# Fitting a minibinder to a basic surface on a DUF4248 protein

A surface crowded with arginine and lysine poses an awkward chemical problem. It invites acidic partners, but every charge that enters an interface gives up water, and the nonpolar patches between the charges need covering too. The surface here belonged to a DUF4248 domain-containing protein from Parabacteroides johnsonii, and the binder was a helical miniprotein of 91 residues.

Target sequence: MQEATFRIRPYSKRELASLYFPETPTIDSTVSNLRLWIKRNGEVSEKLRETGYRTHSKIFTLRQVRILVEIFGEP

Starting design: MFSKKQLKEQKKVLKKLLKKLKKLYKKNKKTGDEEELDDKVVAIIVKPMELHLELFEGFEEEYPEIMQAMQDFPSGGLENVFKKIEEYINQ

This is the structural model for those sequences.
Amino acid sequence: MQEATFRIRPYSKRELASLYFPETPTIDSTVSNLRLWIKRNGEVSEKLRETGYRTHSKIFTLRQVRILVEIFGEP
Amino acid sequence: MFSKKQLKEQKKVLKKLLKKLKKLYKKNKKTGDEEELDDKVVAIIVKPMELHLELFEGFEEEYPEIMQAMQDFPSGGLENVFKKIEEYINQ
């Protein structure tokens, strides 16, 4: 494992998706993968919705990043 | 609940962010590329929050409408972002 420099902070959706799915060849597919991953996890979906996250959101807030890391782990 | 010092520093950061966004928005009206605008807006929003992470700890809980506007702005549209930041700065 490369020594991770991941920091818990706000991220663009595009940047965070690329960190979780670094091998996906296009940014649109990468964002779609993250969206699907969230959709298929009811706990993540519910917790994110409670923070105001929406499918069209362009940024994950600090609180939302913490939710993702808590459940999915660090990228 | 933020201290008077924290509020002053938060306003300072958000004033700079607002200035950058307005400058970008005015410039982009001339070019008209919405996708390019959105990417640049996102970068301008995220970078100060990253640089001042501790200063903005708890900000989205205290000011959820500002954070909602910043994360949900419609493609090519920043009017609500401007409104919410200005309301915060002028309080």

All structures and binding effects below were predicted from computer-generated interfaces, and none was measured.

At the start, V42, I45, V46 and M49 on the binder's helix 2 covered a patch around target P10, Y11, S12 and I59. Binder D39, E50, E57, E61 and D72 paired with target arginines, and binder Q71 made a main-chain hydrogen bond with target K58. In each round, a script edited the incumbent, the best design so far.

## Round 1: E35L/L53I/F73I

E35L/L53I/F73I: a far worse binder by prediction, so the starting design stayed. Binder L53 had rested against target R9 and L62, and F73 against target K58, while E35 only grazed target R14. The variant could not be placed reliably. Isoleucine's branch near the backbone may have fitted poorly at 53 or 73, but the contacts could not tell.

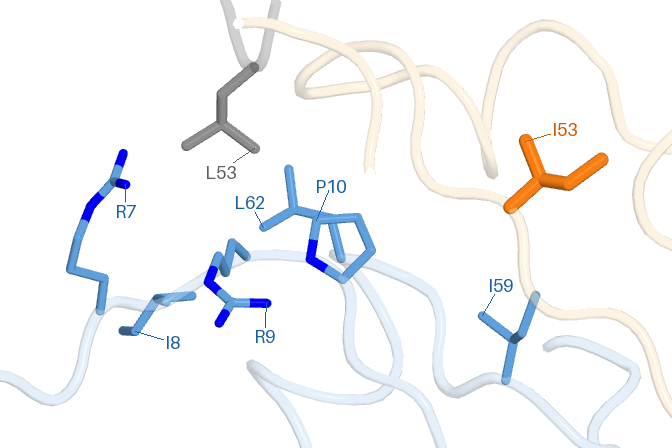
L53I near target R9, P10 and L62, with the variant laid onto the earlier pose (old side chain gray, new orange, target residues blue). The close-ups each come from a single predicted structure, whose polar contacts are dashed; only those that persist from model to model count as bonds in the text.

## Round 2: E50V/E60Q/Q68A

Upon E50V/E60Q/Q68A, the complex was predicted to form more readily, and this became the incumbent. On helix 2, V50 gave up salt bridges to target R7 and R9 and instead lay against R9 and P10. On helix 3, Q60 kept the hydrogen bond to target T61 and traded R63 for the T51 backbone. A68, on helix 4, let go of target G52.

Binder M49 also spread onto target I59 and T61. Closer nonpolar packing may have outweighed the lost ion pairs, though no edit was tested alone.

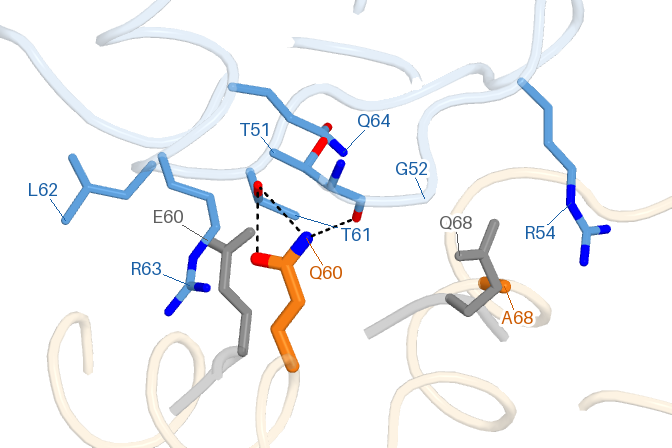
E60Q and Q68A among target T51, G52, R54, T61 and R63.

## Round 3: D38Q/M49I/V50N

D38Q/M49I/V50N, placed in the incumbent, shifted predicted binding very unfavorably and was dropped. Binder Q38 gained a hydrogen bond to target K58, and N50 one to the P10 backbone. However, where M49 had spanned target P10, I59 and T61, the shorter I49 hardly reached P10. The new polar bonds probably could not repay the lost cover.

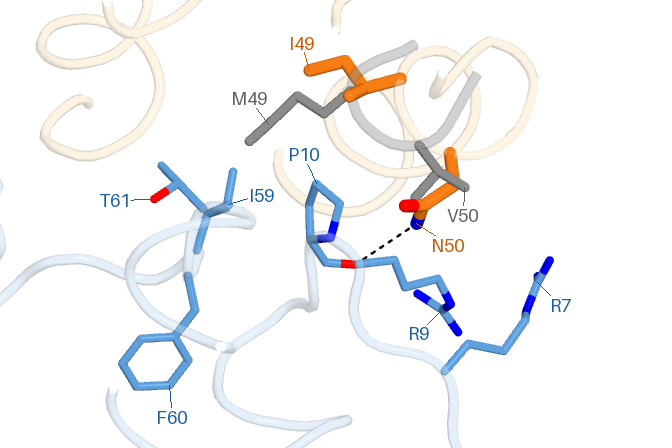
V50N and M49I beside target R9, P10, I59 and T61.

## Round 4: E57I/E61D/F73Y

E57I/E61D/F73Y: a much poorer predicted binder, also discarded. On helix 3, binder E57 and E61 had both paired with target R63, and the edits removed one acid and shortened the other. They also added a hydroxyl to the ring beside target K58. Weaker charge pairing was plausible, but no dependable pose emerged to confirm it.

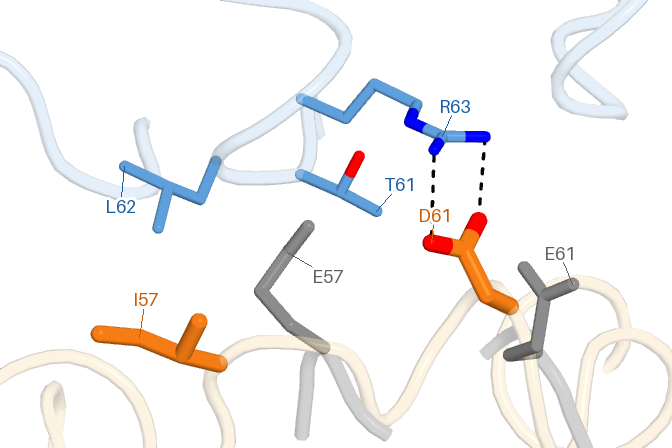
E57I and E61D near target T61, L62 and R63.

## Round 5: V46Q/E61R/S75Y

Upon V46Q/E61R/S75Y, the modelled complex formed far less readily, and the incumbent stood. Binder V46 had touched target Y11 and I59, E61 had paired with R63, and loop residue S75 had no regular partner. The variant's placement was uncertain. An amide on the nonpolar patch and an arginine facing an arginine were both reasonable suspects.

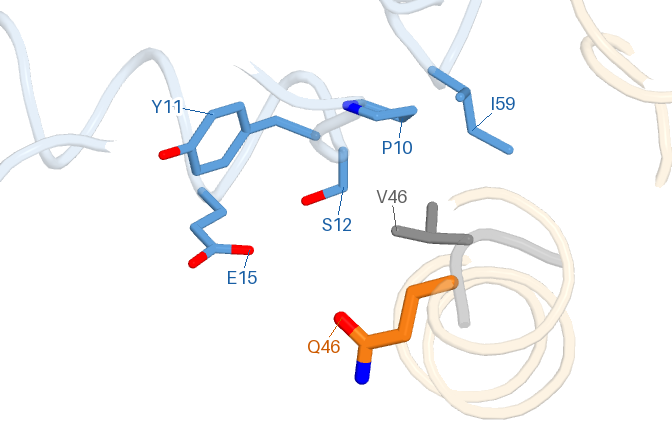
V46Q near target P10, Y11 and I59, with the variant laid onto the earlier pose.

## Round 6: V50E/Q60E/F73Y

V50E/Q60E/F73Y moved predicted binding sharply the wrong way and was rejected. The restored binder E50 paired with target R9 but left P10, E60 returned to R63, and M49 lost I59 and T61. Binder Y73 scarcely met target K58. This near reversal of round 2 suggested that packing mattered more than extra salt bridges, although the tyrosine may have shared the blame.

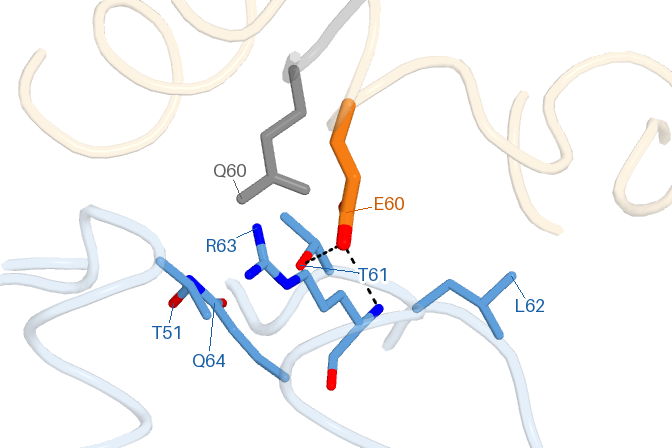
Q60E among target T51, T61 and R63.

## Round 7: K27E/M70I/P74E

K27E/M70I/P74E: a better predicted binder, and the new incumbent. Binder P74, in the loop after helix 4, had no steady partner, whereas E74 lay along target K58 and formed a salt bridge with it, as binder D38 and V42 withdrew from that lysine. E27 and I70 made no lasting target contact. The new ion pair was the most visible explanation, though E27 may also have helped by making the binder more negative.

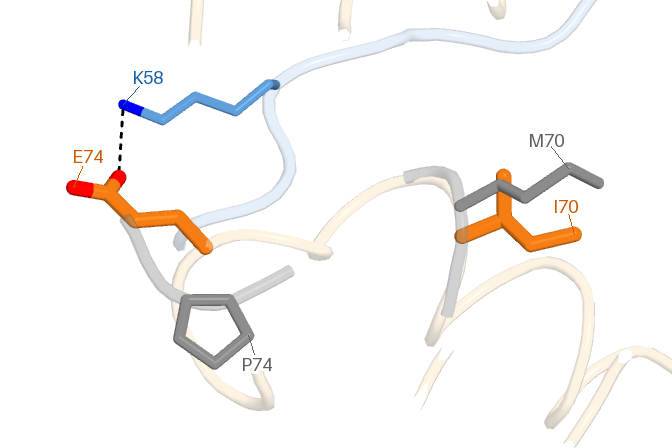
P74E and M70I, with target K58.

## Round 8: Q10M/D39E/Y88F

Upon Q10M/D39E/Y88F, the complex was expected to form more readily, and all three edits were carried forward. Binder E39 kept the salt bridge to target R14 and, being one methylene longer, also lay against it. Binder E57 regained target R66 while leaving L62. M10 and F88, on helices 1 and 5, stayed clear of the target, so any contribution from them was presumably indirect.

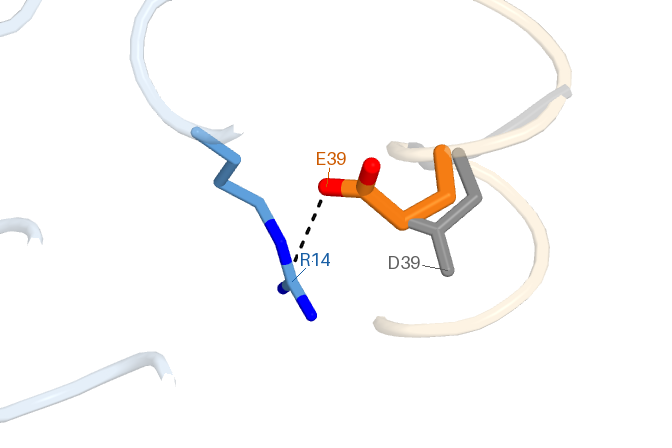
D39E beside target R14.

## Round 9: M49Q/A69P/F73D

M49Q/A69P/F73D, introduced into the incumbent, shifted computed binding strongly for the worse and was dropped. Binder Q49 held target P10 but lost I59 and T61, so a side chain of similar length did not reproduce methionine's packing. D73 only brushed target K58 despite its charge, and binder E74 lost its packing there. P69 may also have strained helix 4.

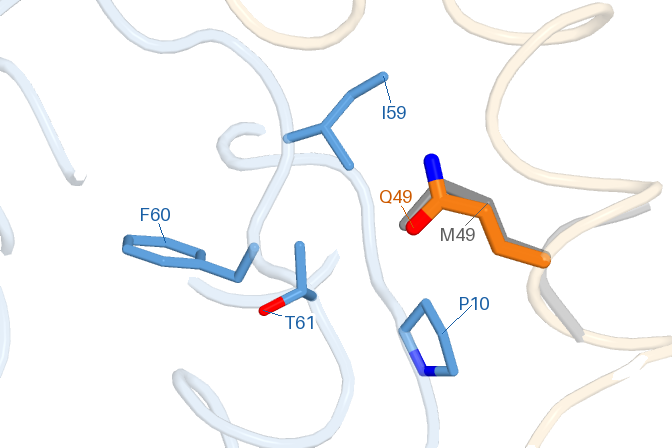
M49Q near target P10, I59 and T61.

## Round 10: I45V/V46L/Q60A

I45V/V46L/Q60A: essentially no change in predicted binding, so the incumbent was retained. Binder V45 still reached target I59, while L46 moved from I59 to P10 and Y11. A60 lost the hydrogen bonds to target T51 and T61. The patch apparently tolerated aliphatic exchanges, and Q60's bonds were either dispensable or offset by the other edits.

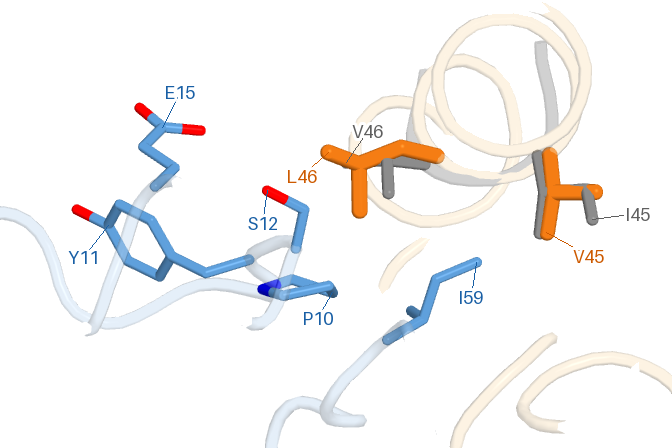
V46L and I45V against target P10, Y11 and I59.

## Round 11: E61Y/E65W/Q71P

Upon E61Y/E65W/Q71P, the predicted complex formed much less readily, and the variant was set aside. Binder Q71 had hydrogen-bonded to the target's K58 and I59 backbone and to Q64. Proline, with neither a backbone NH nor a side-chain amide, kept only its contact with I59. Neither new aromatic engaged the target, and W65 forfeited a salt bridge to R54, so several losses coincided.

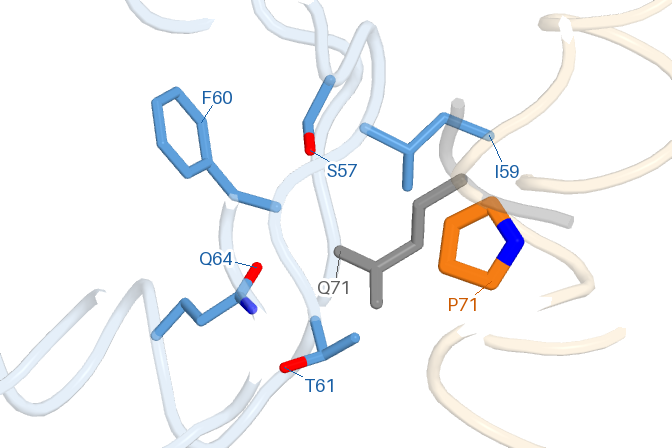
Q71P near target I59, T61 and Q64.

## Round 12: M49S/E57T/D72E

M49S/E57T/D72E pushed predicted binding far in the unfavorable direction and was not kept. The edits shrank the methionine covering target P10, I59 and T61, removed the acid facing R66, and lengthened the loop aspartate nestled against R54, H56 and S57. Any of these could have mattered, and without a trustworthy pose they could not be separated.

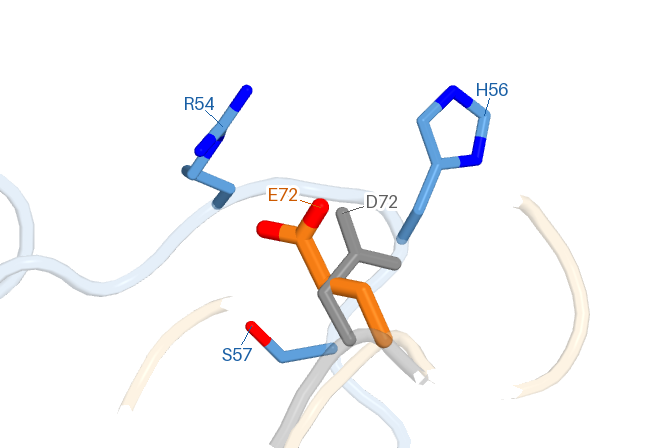
D72E near target R54, H56 and S57.

## Round 13: V42D/A69P/F73Q

V42D/A69P/F73Q: a worse predicted binder, leaving the incumbent in place. On helix 2, D42 gained a salt bridge to target K58 but lost valine's contact with I59. Binder Q73 hydrogen-bonded to K58 where the ring had rested on it. With P69, as in round 9, neighboring A68 left target R54. Polar bonds again seemed a poor exchange for packing.

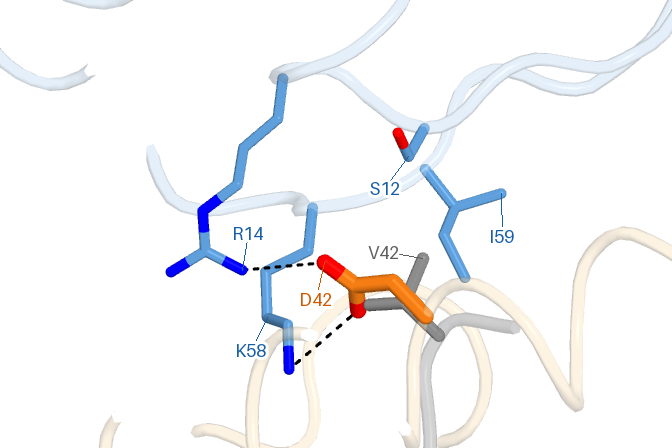
V42D among target S12, K58 and I59.

## Round 14: E57D/E61P/A69K

Upon E57D/E61P/A69K, the complex was predicted to form less readily, and the edits were discarded. Binder D57 paired with both target R63 and R66, and P61 touched R63, while K69 found no partner. Those gains did not explain the result. Proline in helix 3, an added positive charge, or the loosening of binder A68 and D72 from target R54 may have cost more.

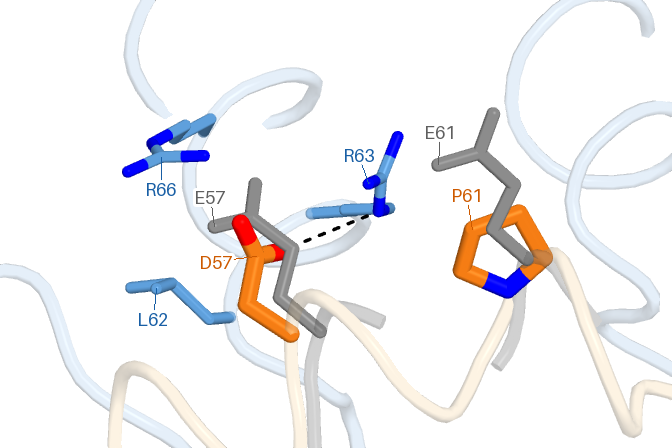
E57D and E61P beside target L62, R63 and R66.

## Round 15: V50M/Q60L/Q71Y

V50M/Q60L/Q71Y, set into the incumbent, shifted modelled binding very unfavorably and was rejected. Binder M50 kept target R9 but lost P10, and L60 exchanged its hydrogen bonds for contact with R63. Y71 reached the target's T51 and G52 backbone, abandoning K58, I59 and Q64. The larger residue probably could not sit where glutamine had.

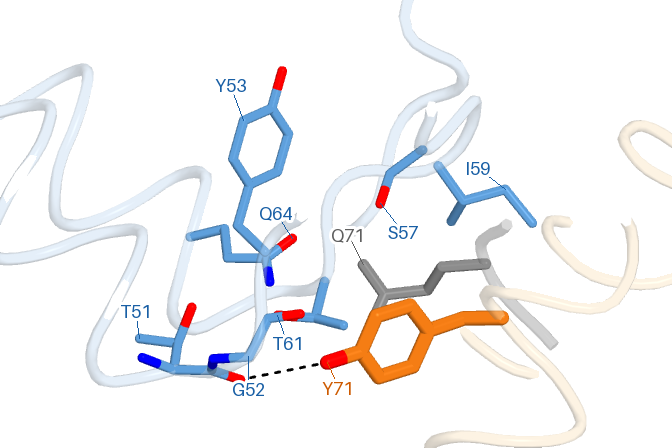
Q71Y among target T51, G52, I59, T61 and Q64.

## Round 16: Q60P/Q71N/D72N

Q60P/Q71N/D72N: a far weaker predicted binder, and the incumbent held. Binder N71 still bonded to the target's K58 and I59 backbone but fell short of T61 and Q64. Neutral N72 hydrogen-bonded to target H56 and lost the R54 salt bridge. P60 lost its hydrogen bonds, and binder M49 slipped off target I59 and T61. Even modest changes in length and charge appeared costly here, though the proline confounded that reading.

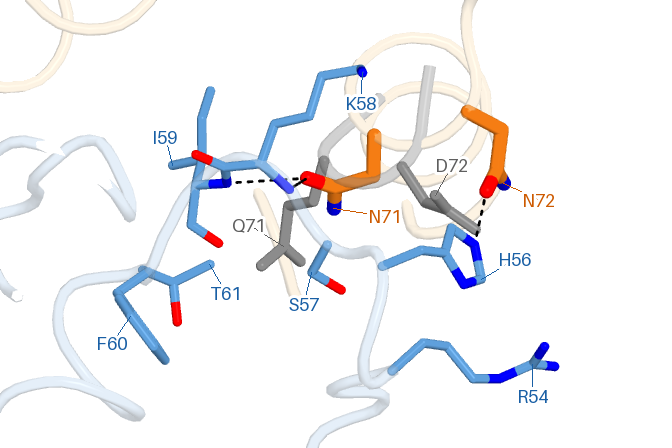
Q71N and D72N along target R54, H56, S57, K58 and I59.

## Round 17: E39Y/V46H/Q60W

Upon E39Y/V46H/Q60W, the computed complex formed far less readily, and the variant was dropped. Aromatic rings replaced the binder's acid at target R14, its valine at I59 and its glutamine at T51 and T61. No credible pose was found, so crowding and the lost ion pair remained conjectures.

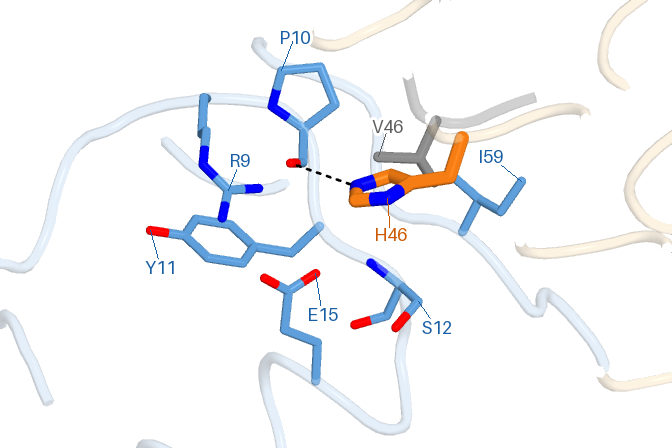
V46H near target P10, Y11 and I59.

## The design that emerged

The best design came from round 8 and carried Q10M/K27E/D39E/E50V/E60Q/Q68A/M70I/P74E/Y88F. Its interface was modelled with confidence, and its predicted binding was far better than the starting design's.

Final design: MFSKKQLKEMKKVLKKLLKKLKKLYKENKKTGDEEELDEKVVAIIVKPMVLHLELFEGFQEEYPEIMAAIQDFESGGLENVFKKIEEFINQ

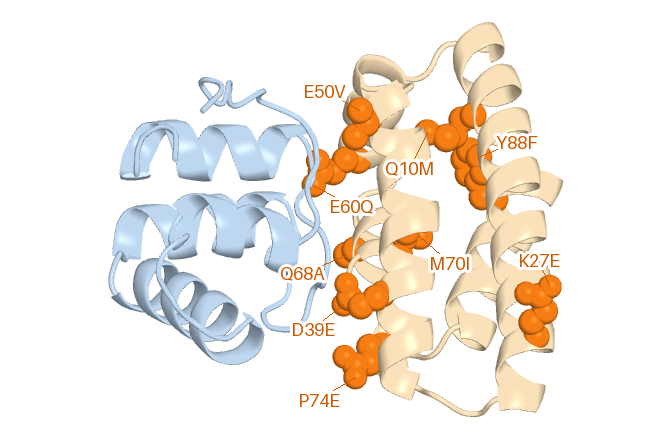
The final complex, with the target pale blue, the binder pale orange and side chains that differ from the start as orange spheres.

## What this target wants

Because edits came in groups, each preference is an inference. The predictions favor a nonpolar center over target P10, I59 and T61, made of valine at binder 42 and 50, aliphatic residues at 45 and 46, methionine at 49 and leucine at 53. Every replacement of M49 or V50 came in a design predicted to be far worse.

They also favor glutamine at binder 71, which engaged the target's K58 and I59 backbone while reaching T61 and Q64, and phenylalanine at 73 against target K58. Binder 60 accepted glutamine or, with accompanying edits, alanine.

Around that center, the models favor acids at the rim: binder E39 and E35 for target R14, E57 for R66, E65 and D72 for R54, and E74 for K58. They argue against polar residues on the central patch, prolines within helices, bulky aromatics at 46, 60 or 71, and any salt bridge bought at the cost of nonpolar packing.